Side-chain substitutions in a nanobody directed at a DUF3888 protein

An arginine projects from a helix of the target, a DUF3888 domain-containing protein from Thermoactinomycetaceae, offering a charged tip for hydrogen bonds and a long stem for nonpolar contact. The rest of the site mixes helix, loop and strand. The binder is a nanobody with three variable loops, CDR1 to CDR3.

Target sequence: MKHKFILYILCCLMLFTTTGFSHPSQIPNQEYLHERALIGTLSPSIYNAIAGYYGSTKLFDSEKMISVEQSPAGSNIYIVKVQVTTFEGPQNPPYGIETVTLRVGFQGITVINFQHRDKA

Starting nanobody sequence: QLQLVESGGGLVQPGGSLRLSCEASGFIFISSNFGWYRQAPGKQRELVAYIASYGQTWYADSVKGRFTISRDNAKNTVYLQMNSLRPEDTAIYYCAKVPPVDDPDKRIYWGKGTPVTVSS

Predicted complex (target, then binder):
Amino acid sequence: MKHKFILYILCCLMLFTTTGFSHPSQIPNQEYLHERALIGTLSPSIYNAIAGYYGSTKLFDSEKMISVEQSPAGSNIYIVKVQVTTFEGPQNPPYGIETVTLRVGFQGITVINFQHRDKA
Amino acid sequence: QLQLVESGGGLVQPGGSLRLSCEASGFIFISSNFGWYRQAPGKQRELVAYIASYGQTWYADSVKGRFTISRDNAKNTVYLQMNSLRPEDTAIYYCAKVPPVDDPDKRIYWGKGTPVTVSS
Repeated sequence: MKHKFILYILCCLMLFTTTGFSHPSQIPNQEYLHERALIGTLSPSIYNAIAGYYGSTKLFDSEKMISVEQSPAGSNIYIVKVQVTTFEGPQNPPYGIETVTLRVGFQGITVINFQHRDKA
Repeated sequence: QLQLVESGGGLVQPGGSLRLSCEASGFIFISSNFGWYRQAPGKQRELVAYIASYGQTWYADSVKGRFTISRDNAKNTVYLQMNSLRPEDTAIYYCAKVPPVDDPDKRIYWGKGTPVTVSS
């Protein structure tokens, strides 16, 4: 009876593992998840910077982490640059390229620079 | 395979409410942008609500204050809460996966649609 119970548990574990791994291309790597989590934490600050530039809410996507640097070196204060693409409606030009520079540290998140250019 | 399955449509009286659901599968949900579109007979399909991967929302003027788009990343589901419904809201409602501007595949992927009828 013990061997049947153990076999049943192993069979259930095998079913979980096979269903969980049948689509490996749909499991993002940890570097991607870390980047997305950081961008997600910064998103309210990015949104507000863009709205401040345009004077109204603006849709954006295509978020890219451009750089992360310590400032000063060896500190837990980071200067983060994120680039996004703004648009009027989904897939509707004109597009803007917005580069937002943020200071991230124990005192919170502060936008310290904003640059805009039109996408060609 | 990429799938979007809408539900929750039906017949409702003016002033009533409906909640549409859209279950998504076959792609990474948490990094995707979604829209609810509608198409009334003889009219072009129009975007009524949009939600970005980080939760930023957009609404057409005709539905602002009445419709609310939301997402549940744990259930891979997008919702449209429709309140204070009017006869002009009568349409087939489509869930859509909207690619980011920098995506080389620029296709919008559509669900089958769920009909909504608002009448006495």

All structures and outcomes here are computed predictions, and none has been confirmed by experiment. Residues are numbered sequentially along each chain, with no antibody numbering scheme. Each mutant is made from, and compared with, the best design so far, called the incumbent.

1. With phenylalanine in place of Asp102 in CDR3, predicted binding is about the same. The aspartate hydrogen-bonds to target Ser62 through both backbone and side chain. The ring gives up those bonds and lies against target Thr85, Tyr95 and Lys119 as the pose shifts. New packing may offset the lost polar contacts, and the starting design remains the incumbent.

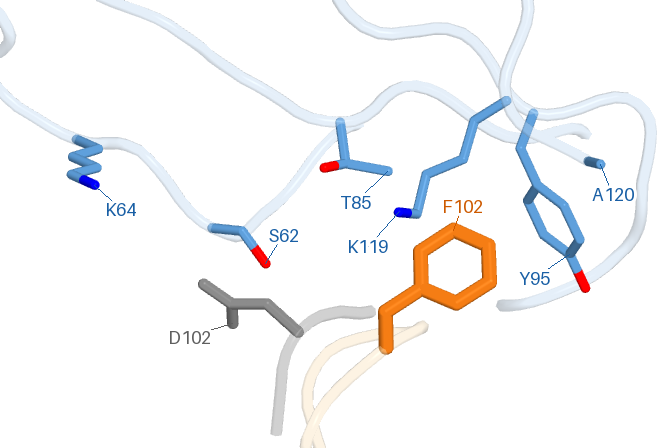
Phenylalanine (orange) in place of Asp102 (gray), with target Ser62, Thr85, Tyr95 and Lys119 in blue. Dashes in these pictures mark polar contacts in a single prediction; the description keeps to bonds found in a majority of the models.

2. Serine in place of Pro100 in CDR3 scores above the incumbent and is carried forward. Both residues touch target Asp61, so the changes lie elsewhere. Binder Ile28 reaches target Pro28, binder Gln56 trades packing against target Phe60 for a hydrogen bond to its backbone, and the side chain of binder Asp102 releases target Ser62. Removing proline's backbone constraint may let the loop settle differently.

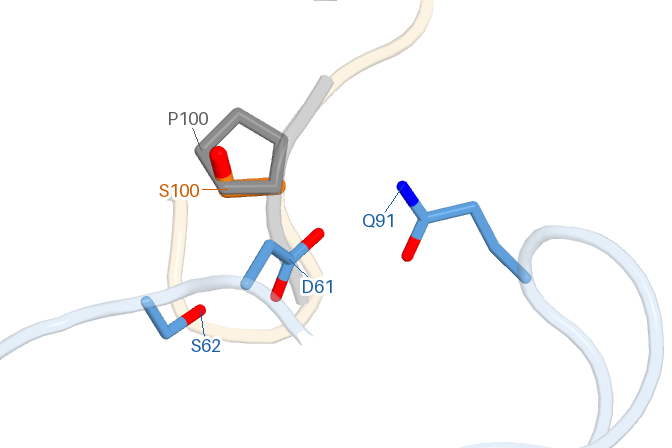
Serine in place of Pro100, beside target Asp61, Ser62 and Gln91.

3. Alanine in place of Ser100 leaves predicted affinity essentially unchanged, and serine stays. Contact with target Asp61 persists, while binder Asp102 regains its bond to target Ser62 and loses those to Thr85 and Lys119. Since a methyl group serves about as well, the previous gain probably owes more to replacing proline than to adding a hydroxyl.

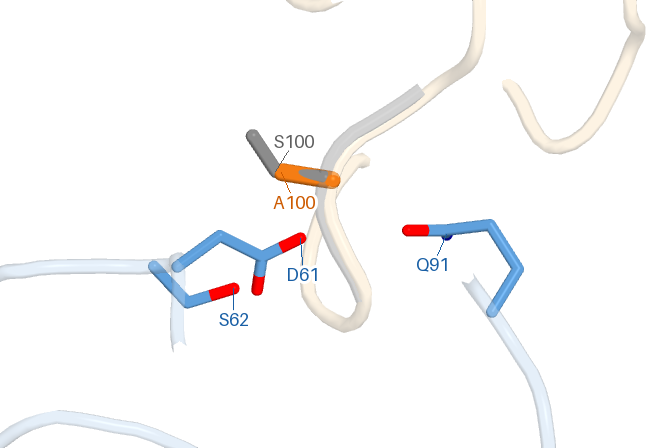
Alanine in place of Ser100, beside target Asp61, Ser62 and Gln91.

4. The mutant with glutamine in place of Asp102 scores level with the incumbent and is set aside. Glutamine keeps the backbone hydrogen bond to target Ser62 and the bond to target Thr85, but its neutral amide cannot form the salt bridge with target Lys119. That charge pair therefore appears dispensable.

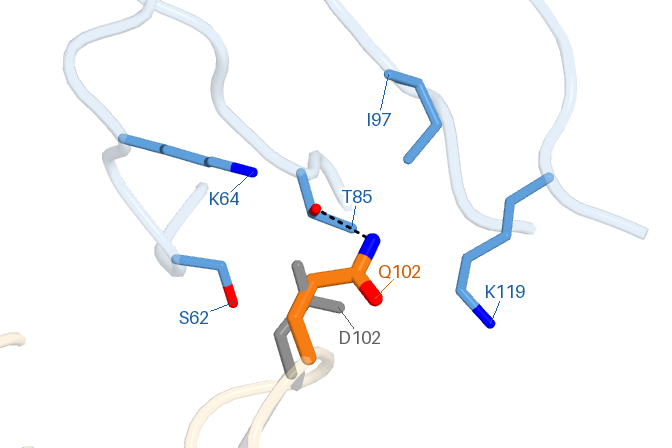
Glutamine in place of Asp102, with target Ser62, Thr85 and Lys119.

5. Phenylalanine in place of Tyr54 in CDR2 is computed to be neutral, so tyrosine is retained. The tyrosine hydrogen-bonds to the side chain and backbone of target Arg36, the helical arginine. Phenylalanine loses these bonds yet still rests against target Arg36, Ile39, Gly40 and Glu63, which suggests that the hydroxyl adds little.

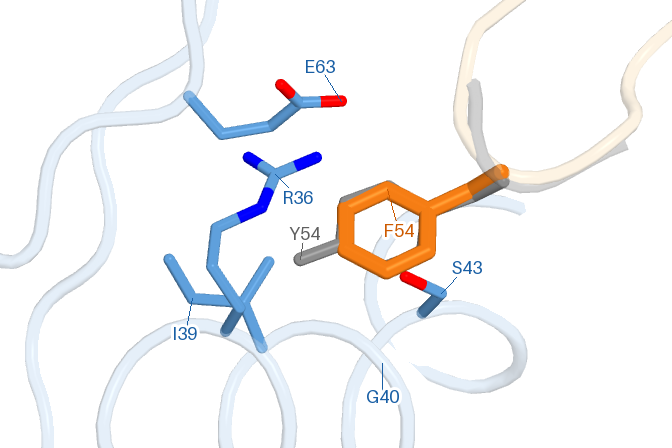
Phenylalanine in place of Tyr54, with target Arg36, Ile39, Gly40 and Glu63.

6. With isoleucine in place of Asn33 in CDR1 and leucine in place of Ala52 in CDR2, predicted affinity increases, and both substitutions are kept. The asparagine only grazes target Asp61 and Gln91, whereas isoleucine sits against Asp61. The alanine has no consistent partner, whereas leucine reaches the hydrophobic target residues Leu59 and Phe87. Added packing plausibly outweighs the hydrogen bonds that binder Gln56 loses to the target backbone, but this mutant cannot assign the credit to either substitution.

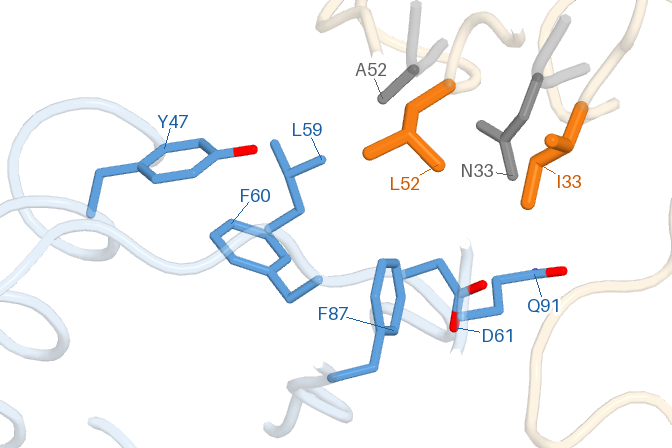
Isoleucine in place of Asn33 and leucine in place of Ala52, with target Leu59, Asp61, Phe87 and Gln91.

7. Tyrosine in place of Asp102 is expected to reduce affinity sharply and is discarded. The backbone bond to target Ser62 survives, but the hydrogen bond to target Thr85 and the salt bridge to Lys119 give way to packing against those residues and Ile97. Binder Ser100 and Val101 also each lose a contact. Lost charge or bulk alone is a poor explanation, because glutamine and phenylalanine are tolerated. Phenylalanine, however, sits in an earlier design with a shifted pose, so the present interface may accommodate a ring less easily.

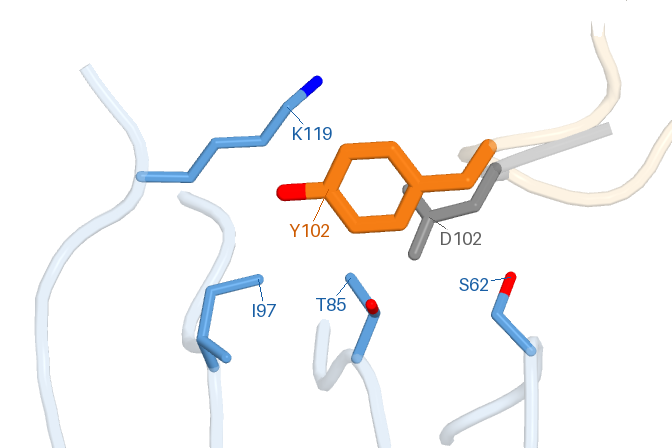
Tyrosine in place of Asp102, with target Ser62, Thr85, Ile97 and Lys119.

8. Glycine in place of Leu52 makes predicted binding much weaker, and leucine stays. Without a side chain, the position loses its hold on target Leu59 and Phe87. Binder Trp58 now touches Leu59, apparently without compensating. The likely cost is an uncovered hydrophobic patch, perhaps compounded by glycine's flexibility.

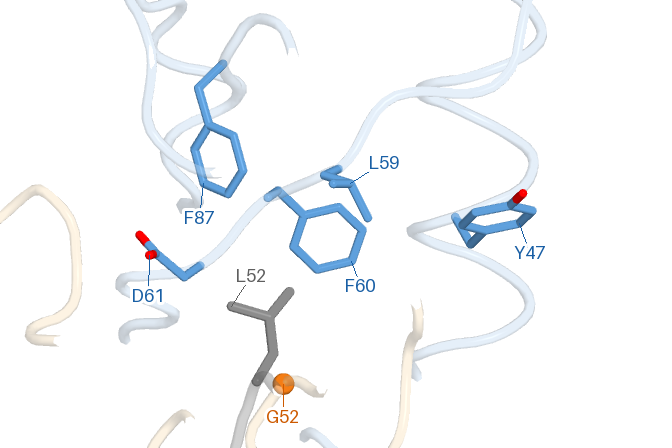
Glycine in place of Leu52, with target Leu59, Phe60 and Phe87.

9. Tryptophan in place of Phe27 in CDR1 makes no appreciable difference to predicted affinity and is not adopted. Phenylalanine only brushes target Ser25 and Gln26, and the larger ring merely brushes Gln26. A side chain at the rim seems to have little surface to bury, even when enlarged.

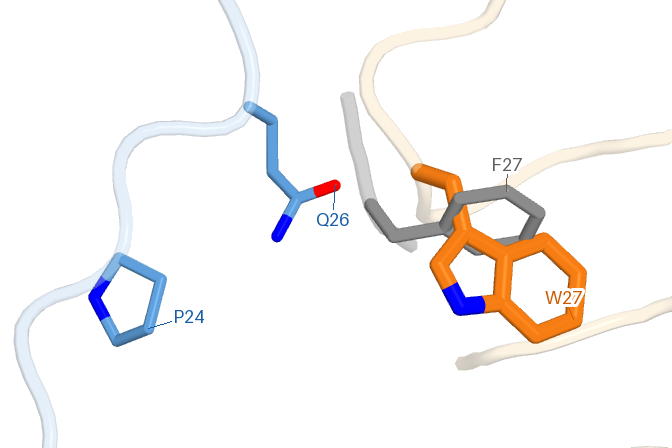
Tryptophan in place of Phe27, with target Pro24 and Gln26.

10. Leucine in place of Ile28 in CDR1 scores about the same, leaving the incumbent unchanged. Moving the branch point turns glancing contacts with target Pro28 and Tyr32 into closer packing. Binder Ile30 loses its own contact with Tyr32, however, so gain and loss may cancel.

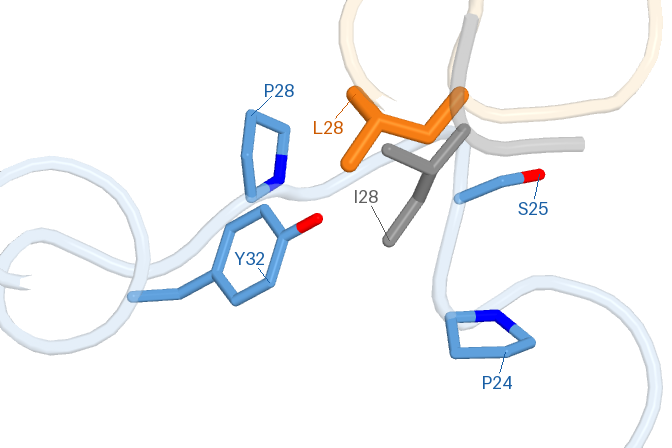
Leucine in place of Ile28, with target Ser25, Pro28 and Tyr32.

11. With alanine in place of Tyr54, predicted affinity decreases steeply, and the mutant is dropped. The contacts with target Arg36, Ile39, Gly40 and Glu63 vanish, leaving a faint touch on Ser43. Neighboring binder Ser53 also loses its hydrogen bond to Arg36. Read alongside the tolerated phenylalanine, this points to the aromatic ring as the important part of tyrosine.

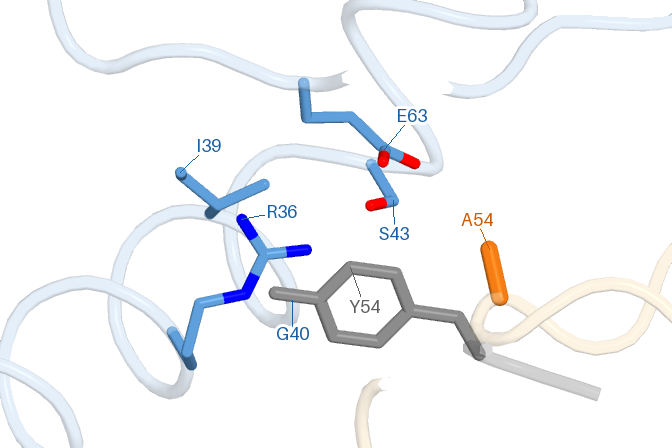
Alanine in place of Tyr54, with target Arg36, Ile39, Gly40, Ser43 and Glu63.

12. Glutamine in place of Arg107 in CDR3 is expected to leave affinity much as it is, and arginine remains. Neither side chain engages the target consistently, so removing this positive charge presumably has no interaction to disturb.

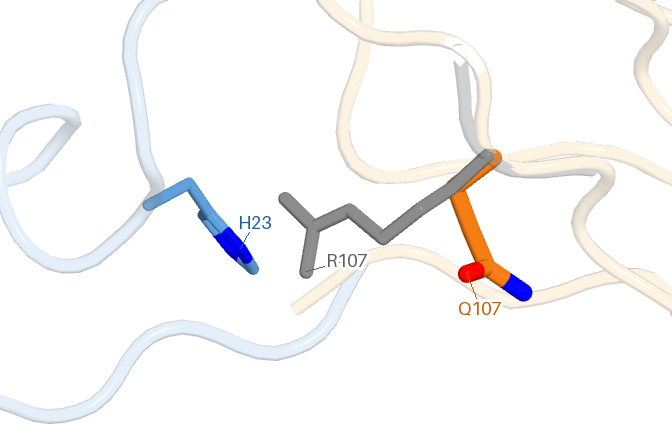
Glutamine in place of Arg107, with target His23.

13. Isoleucine in place of Leu52 scores far below the incumbent and is rejected. The isomer loses target Leu59 and Phe87 and only skims Tyr47 and Phe60, although binder Tyr50 picks up both lost partners. The two side chains match in size and are similarly hydrophobic, so shape is the likely cause. Leucine branches one carbon farther from the backbone, which may place its tip on the patch.

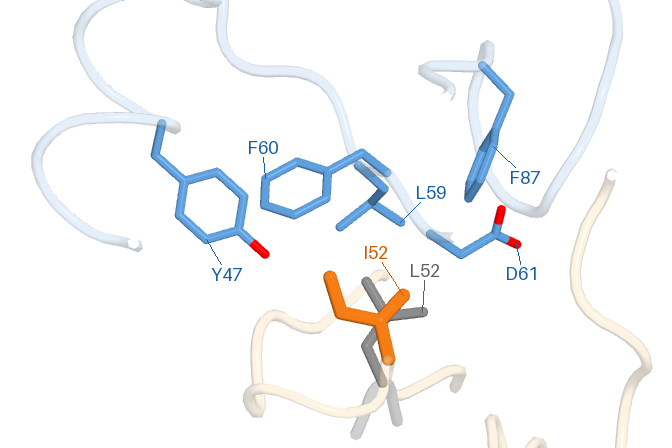
Isoleucine in place of Leu52, with target Tyr47, Leu59, Phe60 and Phe87.

14. Aspartate in place of Tyr54 is computed to be strongly unfavorable, and tyrosine stays. A carboxylate might seem a natural partner for target Arg36, but this mutant cannot be placed reliably on the target, so no new contacts can be described. As with alanine, losing the ring probably matters, and a charge may also be poorly suited to the surface by target Ile39 and Glu63.

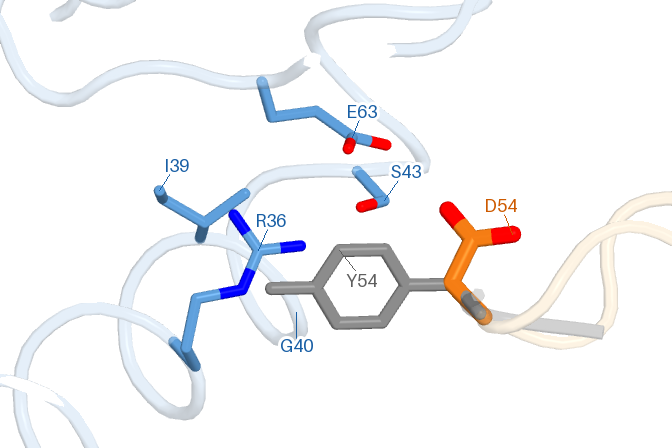
Aspartate in place of Tyr54, with target Arg36, Ile39, Gly40 and Glu63.

15. Tyrosine in place of Val98 in CDR3 gives far weaker predicted binding and is not kept. Valine hardly reaches target Gln91, while tyrosine presses against both Pro90 and Gln91. Elsewhere, binder Tyr50 loses target Gln91, binder Trp58 loses target Gly89, and binder Ser31 loses its hydrogen bond to target Tyr32. The ring may win its own contacts by displacing more useful ones.

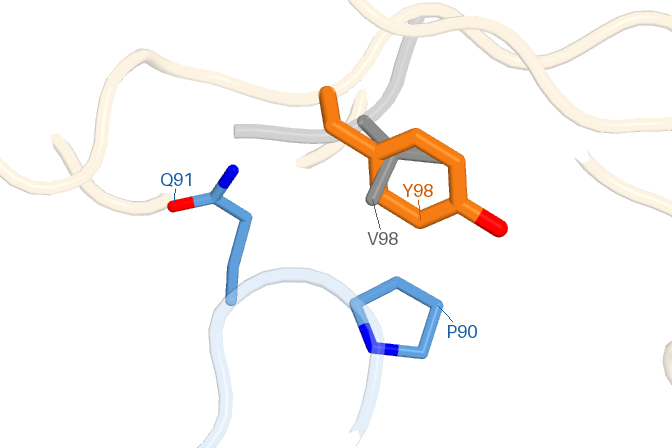
Tyrosine in place of Val98, with the old binder overlaid on the new pose beside target Pro90 and Gln91.

16. With leucine in place of Tyr109 in CDR3, predicted affinity holds steady, and the incumbent stands. Neither residue has a lasting contact with the target, which probably explains why exchanging an aromatic side chain for an aliphatic one matters so little.

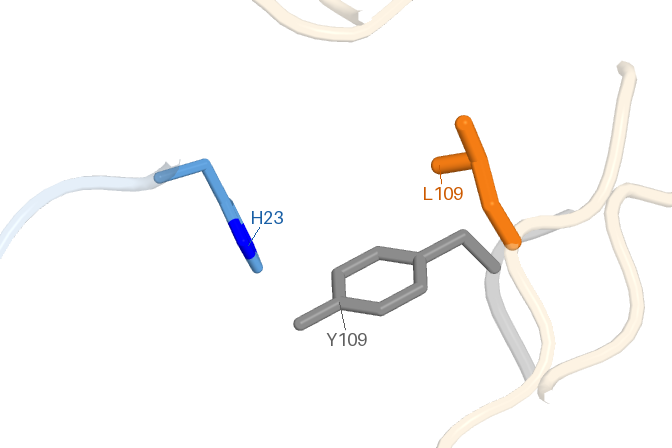
Leucine in place of Tyr109, with target His23.

17. Methionine in place of Tyr50 in CDR2 is expected to enhance affinity, and this mutant becomes the incumbent. Both residues lie against target Pro90 and Gln91, but methionine lacks tyrosine's hydrogen bond to the backbone of target Gly89. The contacts do not explain the gain, though a flexible side chain might follow this loop more comfortably than a rigid ring.

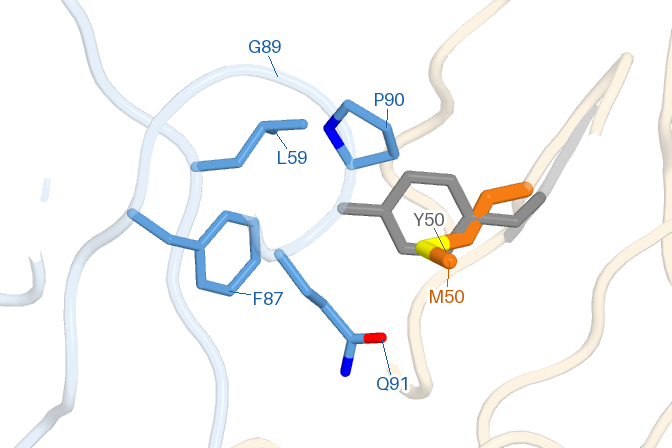
Methionine in place of Tyr50, with target Gly89, Pro90 and Gln91.

18. Tryptophan in place of Ile30 in CDR1 scores on a par with the incumbent, so isoleucine is kept. Isoleucine touches only target Tyr32, whereas the indole also covers Pro28, Leu33 and Arg36. Binder Ser31 loses its hydrogen bond to Tyr32, which may offset the wider coverage.

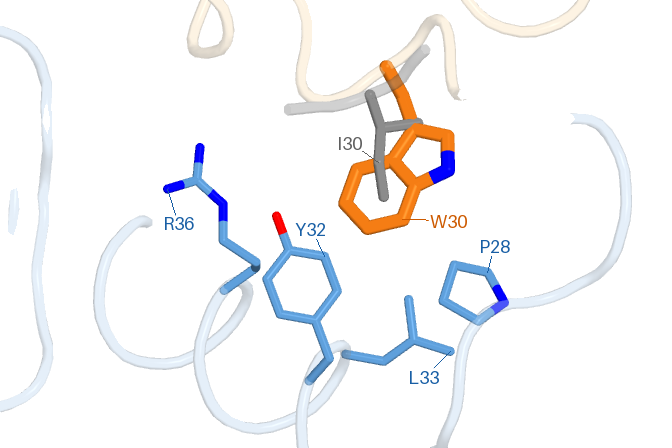
Tryptophan in place of Ile30, with target Pro28, Tyr32, Leu33 and Arg36.

The best design overall is mutant 17, which carries isoleucine in place of Asn33, methionine in place of Tyr50, leucine in place of Ala52 and serine in place of Pro100. It scores far above the starting nanobody, and its interface is predicted with confidence.

Final nanobody sequence: QLQLVESGGGLVQPGGSLRLSCEASGFIFISSIFGWYRQAPGKQRELVAMILSYGQTWYADSVKGRFTISRDNAKNTVYLQMNSLRPEDTAIYYCAKVPSVDDPDKRIYWGKGTPVTVSS

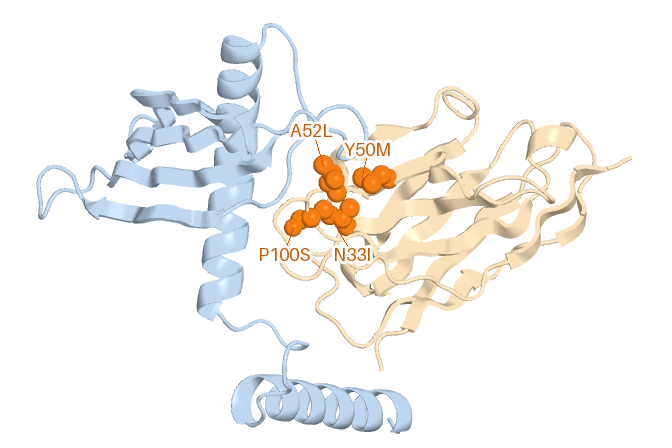
The whole final complex, with the target pale blue, the binder pale orange and the side chains that differ from the start as orange spheres.

Against this target, the predictions favor a binder anchored by CDR2. Binder position 54 calls for an aromatic ring, tyrosine or phenylalanine, against target Arg36, Ile39 and Gly40. Position 52 calls for leucine on target Leu59 and Phe87. Methionine is preferred to tyrosine at position 50, beside target Pro90 and Gln91. Isoleucine at position 33 belongs to the favored combination, although its separate contribution is untested.

In CDR3, the predictions favor a small residue, serine or alanine, over proline at position 100. The backbone of binder residues 101 and 102 hydrogen-bonds to the target loop bearing Asp61 and Ser62, and either aspartate or glutamine at 102 can bond to target Thr85. The substitutions tried at binder positions 27, 28, 30, 107 and 109 make little computed difference. The changes predicted to be costly are removing the ring at 54, using glycine or isoleucine at 52, and introducing tyrosine at 98 or 102, even though it touches more of the target.